# Substitutions in a minibinder against a RidA family protein

The target is a RidA family protein from the Telluria group.

Target sequence: MLRSVVMLAVLGLAAHSAQAEAIRKANPPSVPKPVAAYSHVAVVPPGTRLLYLAGQVGNRADGTVPATIEEQAVQALENIRLILAAEGAGPEDIVKLTFYAAAKPTDMAKIGAKRAQMLGKSPPPPSTWVYVSGLASPQYLIEVEAIAAVPDKAPTR

Starting binder sequence: MSFNDILFYAMFGEPPGPITEEDFKEALAEIYAKYKKAKEEGDEDEAEAYLALHDSFYDFYLAQ

Every structure here is predicted, and every binding outcome is computed from its modelled interface rather than measured.

## 1. F8→Y/S56→I

How does F8→Y/S56→I, in the binder's first and third helices, compare with the starting baseline?

Predicted binding is weaker. Y8 keeps the phenylalanine's contacts with target M108 and W129 but loses P105. I56 rests against target A116, which serine only grazes, while binder A52 loses target Q117. Either substitution could be responsible.

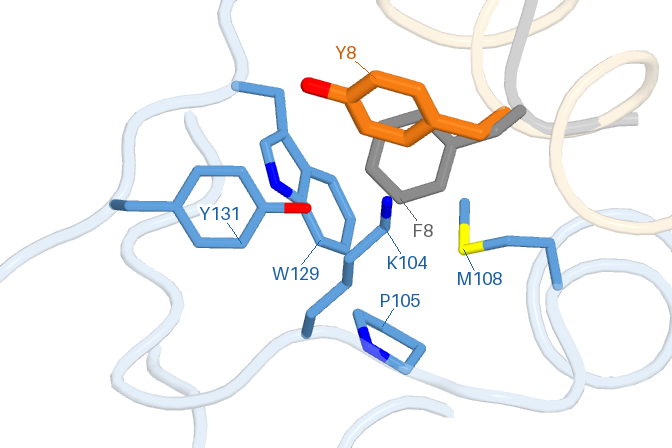
F8→Y beside target P105, M108 and W129, with the old side chain gray, the new one orange and target residues blue. Each close-up shows one of several predicted models, with close polar atoms joined by dashes; some don't hold up in repeat predictions, and the text doesn't count them.

## 2. A63→Q

What does A63→Q do near the end of the third helix?

Predicted binding is essentially unchanged. Alanine only brushes target K33, and glutamine finds no lasting partner, so there seems little to lose.

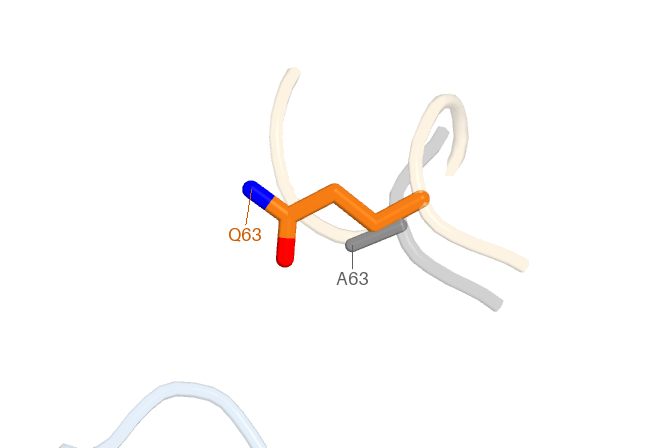
A63→Q, with no target residue near enough to draw.

## 3. F8→I/F60→L

What happens when F8→I/F60→L removes two aromatic rings?

Predicted binding holds level. I8 keeps target M108 and trades P105 and W129 for K104. L60 retains target A36 but loses A37. Together, these smaller hydrophobic side chains appear adequate, though neither is carried forward.

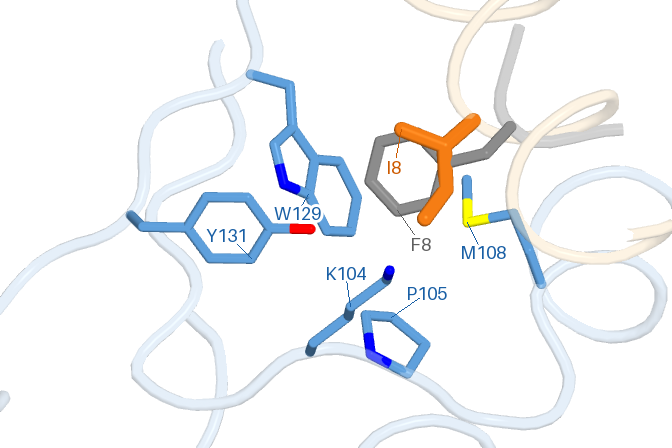
F8→I with target K104, P105, M108 and W129.

## 4. A52→R

Does A52→R, in the third helix, make a difference?

The substitution is computed to be neutral. Arginine keeps alanine's contacts with target A116 and Q117 and extends to G120. It forms no salt bridge, and the extra reach apparently adds little.

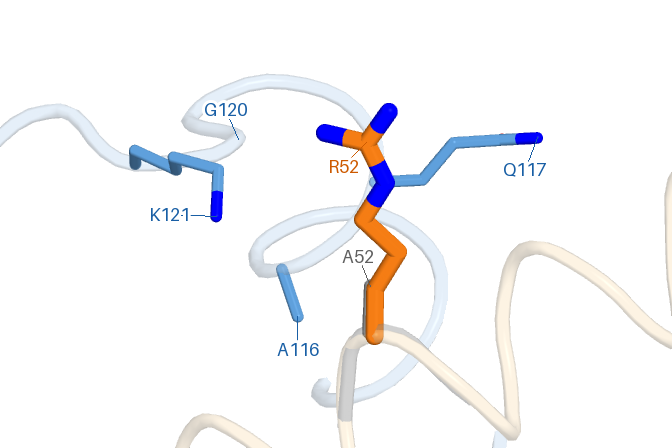
A52→R near target A116, Q117 and G120.

## 5. F12→L/L53→H

How does F12→L/L53→H, in the first and third helices, fare?

Predicted binding is far weaker. F12 lies against target F99, M108 and W129, whereas leucine reaches only W129. H53 keeps leucine's contacts with target A109, G112 and A113 and adds hydrogen bonds to the A109 and A113 backbone. Lost hydrophobic contact at 12 or a partly buried polar ring at 53 could explain the drop.

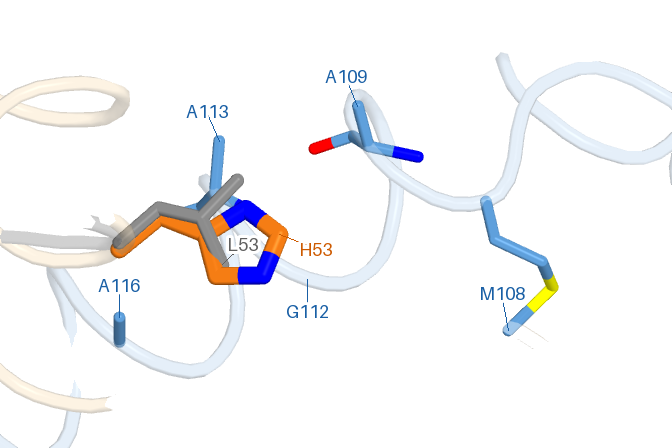
L53→H against target A109, G112 and A113.

## 6. N4→W/L7→F

What follows from N4→W/L7→F in the first helix?

The pair is computed to be highly unfavorable. N4 hydrogen-bonds to the target backbone at P105, D107 and M108, while tryptophan loses those bonds and simply touches A109. F7 contacts target M108 and A109 as leucine does, but binder F3 and M11 lose contacts. The missing bonds are a plausible cause, as is crowding by the rings.

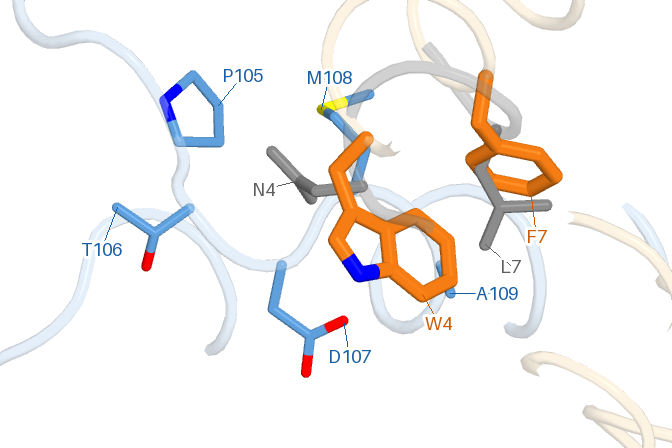
N4→W/L7→F beside target residues P105 through A109.

## 7. E14→I

What is the effect of E14→I, in the loop after the first helix?

Predicted binding is stronger, and this variant becomes the baseline. Glutamate hardly meets target W129, but isoleucine settles against it. A hydrophobic side chain probably suits the indole face better than a carboxylate, which is costly to strip of water.

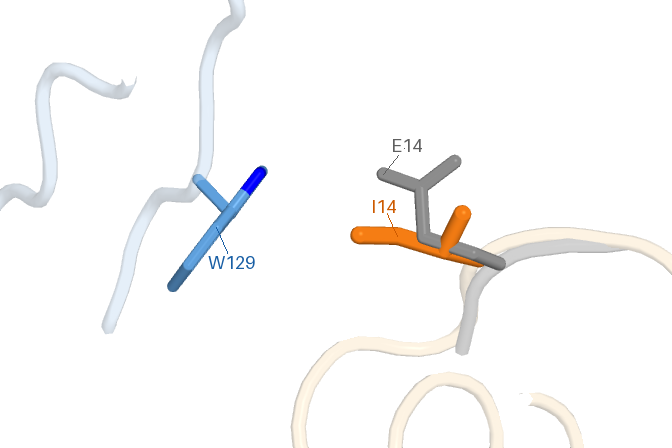
E14→I next to target W129.

## 8. F8→Y

How does F8→Y behave alone on the new baseline?

It is computed to be unfavorable. Tyrosine keeps the ring's contacts with target K104, P105, M108 and W129, and adds hydrogen bonds to Y131 and the P105 backbone. Binder F12 loses target S127, but the contacts offer no clear explanation. New hydrogen bonds need not improve a prediction.

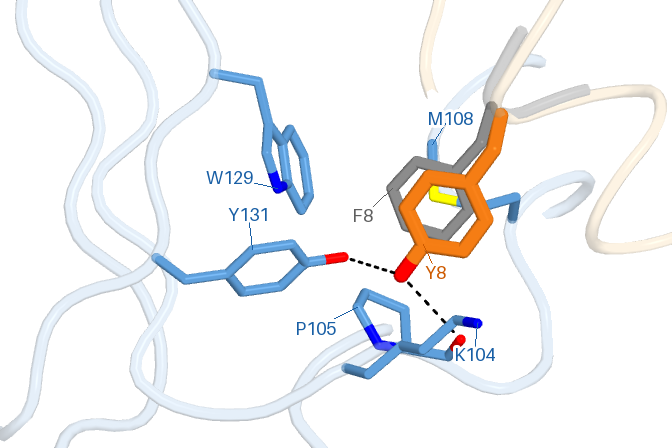
F8→Y among target K104, P105, M108, W129 and Y131.

## 9. Y9→L/F12→V

Where does Y9→L/F12→V, in the first helix, leave the design?

Predicted binding becomes much weaker. Position 9 only skims target V35 and A36 with either residue. V12 keeps target W129 but loses F99, M108 and S127, and binder I14 also loses W129. Valine is probably too short for this site, although Y9→L may contribute.

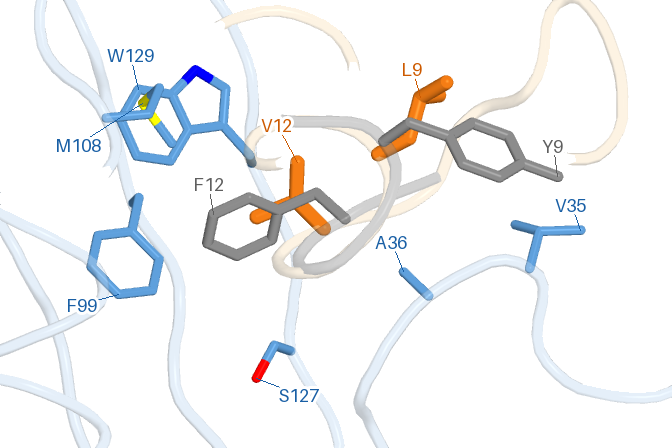
Y9→L/F12→V with target V35, A36, F99, M108, S127 and W129.

## 10. F8→L/P15→G

What comes of F8→L/P15→G, in the first helix and the following loop?

The pair is computed to be favorable and joins the baseline. L8 keeps target K104, P105 and M108 while giving up W129. Neither residue at 15 holds a target contact, but binder I14 now reaches target Y131, and binder N4 gains a hydrogen bond to the target's D107 backbone. A smaller side chain or a more flexible loop may permit this adjustment.

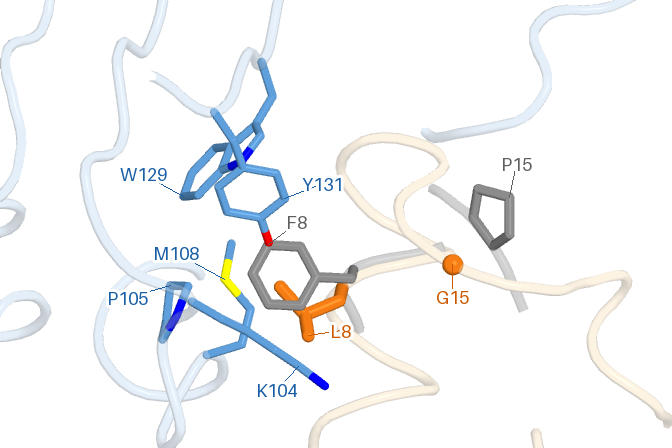
F8→L/P15→G with target K104, P105, M108, W129 and Y131.

## 11. G13→W/A63→K

How does G13→W/A63→K, in the loop and third helix, compare?

Predicted binding weakens. Glycine just grazes target V35 and A36, whereas tryptophan spreads across P32, K33, P34, Y38 and H40. K63 loses alanine's faint touch on target K33. Binder N4 shifts a backbone bond from target D107 to T106, so the added surface may come at the cost of fit elsewhere.

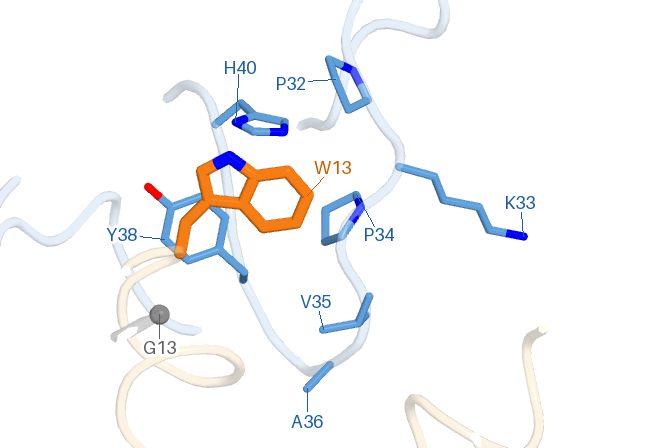
G13→W beside target P32, K33, P34, Y38 and H40.

## 12. I14→F/F60→L

What results from I14→F/F60→L, in the loop and third helix?

This variant is computed to be unfavorable. F14 keeps target Y131 but loses W129, L60 again loses target A37, and binder N4's backbone partners shift. F60→L is tolerated in variant 3, which casts suspicion on I14→F without isolating it.

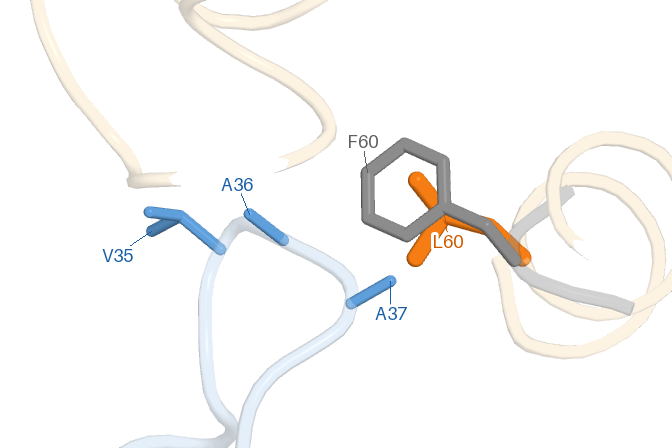
F60→L near target V35, A36 and A37.

## 13. Y50→F

Does Y50→F, in the third helix, matter?

Predicted binding stays about the same. Both rings lie against target A109 and A113, suggesting that the hydroxyl contributes little.

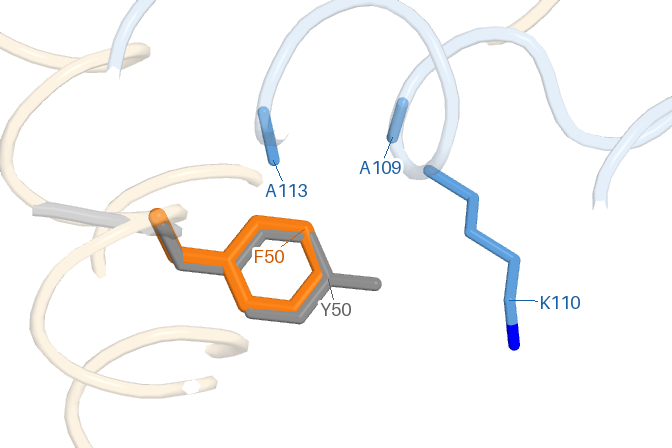
Y50→F beside target A109 and A113.

## 14. A49→I/L53→V

How does the third helix take A49→I/L53→V?

Much weaker binding is predicted. I49 keeps target A113 but trades Q117 for K110, and V53 keeps target A109 and A113 but loses G112. Binder F3 and K34 also lose target A109. Adding bulk at 49 while removing reach at 53 may upset the close fit between helices.

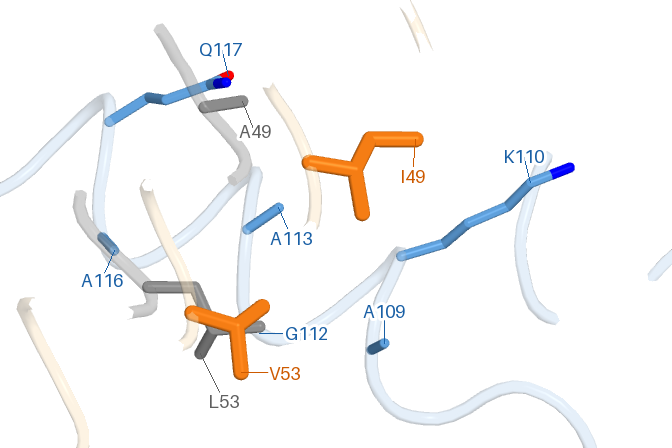
A49→I/L53→V along target A109, K110, G112, A113 and Q117.

## 15. L8→E

What does L8→E do in the first helix?

Predicted binding shows no clear change. Glutamate forms a salt bridge with target K104 and keeps M108 but loses P105, while binder I14 loses target Y131. The charge pairing may offset the lost nonpolar contact. L8 stays in the baseline.

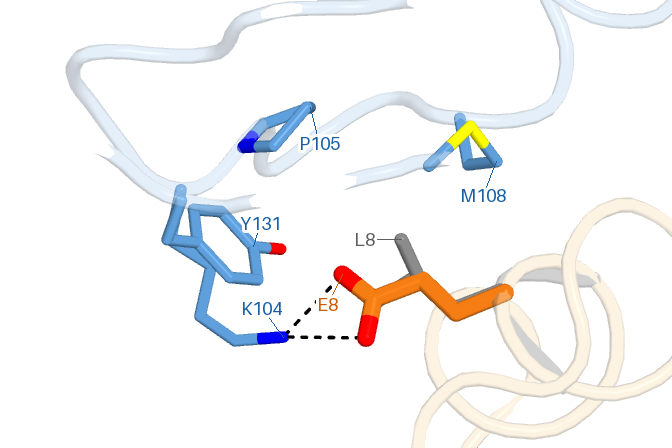
L8→E with target K104, P105, M108 and Y131.

## 16. L8→R/A10→E

What about L8→R/A10→E in the same helix?

The combination is computed to be unfavorable. R8 hydrogen-bonds to target Y131 but loses leucine's nonpolar contacts and brings positive charge close to K104. E10 preserves alanine's backbone hydrogen bond with target A37. Repulsion at 8 is a reasonable suspect, though the effects are not separated.

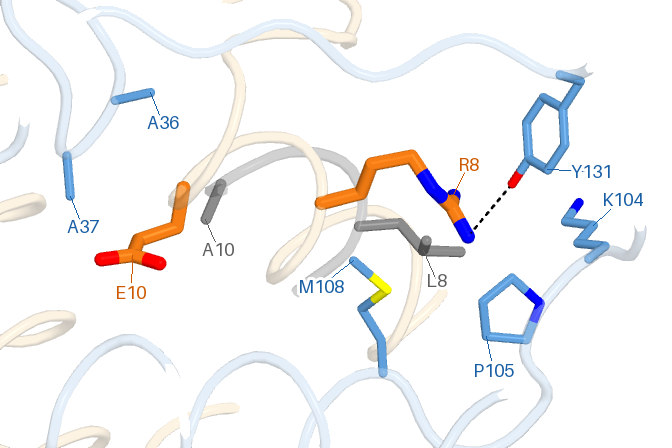
L8→R/A10→E near target A37, K104 and Y131.

## 17. D5→Y

How does D5→Y, early in the first helix, turn out?

Weaker binding is predicted. Aspartate forms a salt bridge with target K104, whereas tyrosine makes no persistent target contact. Binder L8 loses K104 too, suggesting that the acid helps hold this lysine in place.

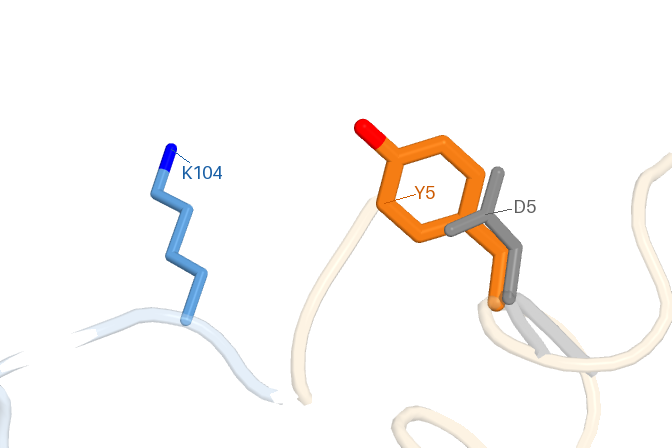
D5→Y beside target K104.

## 18. F12→N

What is the result of F12→N, at the end of the first helix?

Predicted binding is weaker. Asparagine keeps target W129 but loses F99, M108 and S127. Like leucine and valine, it fails to span the patch, and this lone substitution supports the inference that the large ring matters.

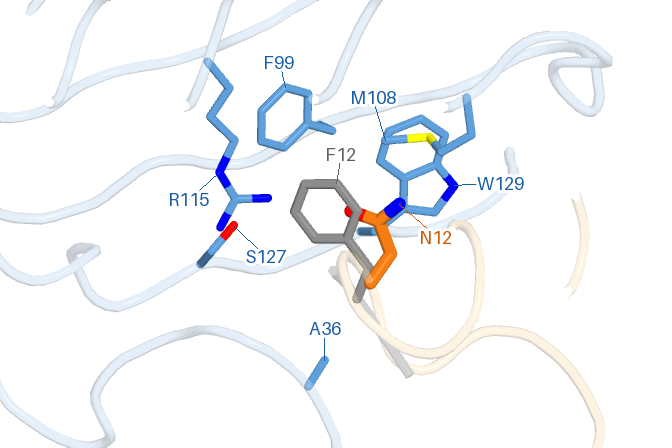
F12→N with target F99, M108, S127 and W129.

## 19. M11→Q

How does M11→Q, in the first helix, fare?

It is computed to be favorable and is carried forward. Methionine touches target M108, G112 and R115. Glutamine keeps M108, drops G112 and hydrogen-bonds to R115, while binder E48 gains target Q117. An amide of similar length probably suits this boundary between nonpolar and charged surface.

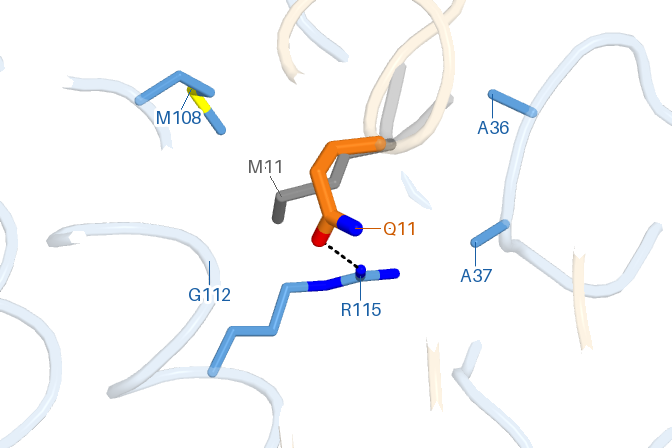
M11→Q near target M108, G112 and R115.

## The best design

The best design carries F8→L/M11→Q/E14→I/P15→G. Its predicted binding is far stronger than the starting binder's, and its interface is modelled with confidence.

Final binder sequence: MSFNDILLYAQFGIGPGPITEEDFKEALAEIYAKYKKAKEEGDEDEAEAYLALHDSFYDFYLAQ

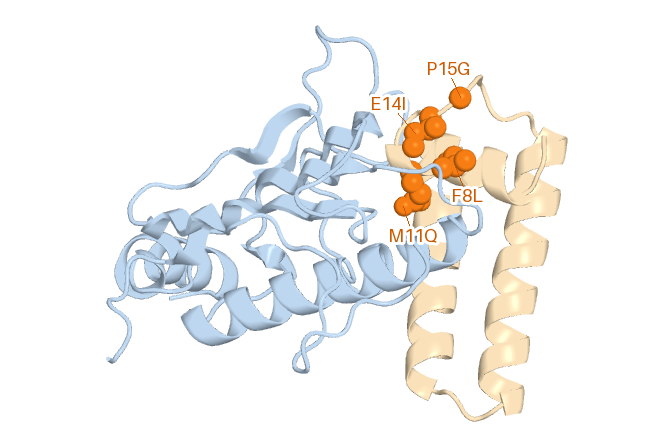
The final complex, with the target pale blue, the binder pale orange and the substituted side chains as orange spheres.

## What this target wants

The predictions favor a hydrophobic core over target F99, M108 and W129. Binder position 12 is best served by phenylalanine, since every smaller replacement comes with weaker predicted binding. Isoleucine at 14 covers target W129 and Y131. The best design has leucine at 8, where glutamate does about as well, but tyrosine and probably arginine are worth avoiding. Glycine at 15 is supported only together with L8.

Around that core, the predictions favor well-matched polar partners: aspartate at binder position 5 for target K104, glutamine at 11 for target R115 and, less certainly, asparagine at 4 for the target's P105–M108 backbone.

Against the target helix bearing A109, G112 and A113, the modelled fit favors keeping binder L7, A49 and L53, although these are changed only in pairs. Binder positions 50, 52 and 63 tolerate the single substitutions tried. Tryptophan at 4 or 13 appears only in variants with weaker predicted binding, so extra bulk is best avoided where it may disturb existing contacts.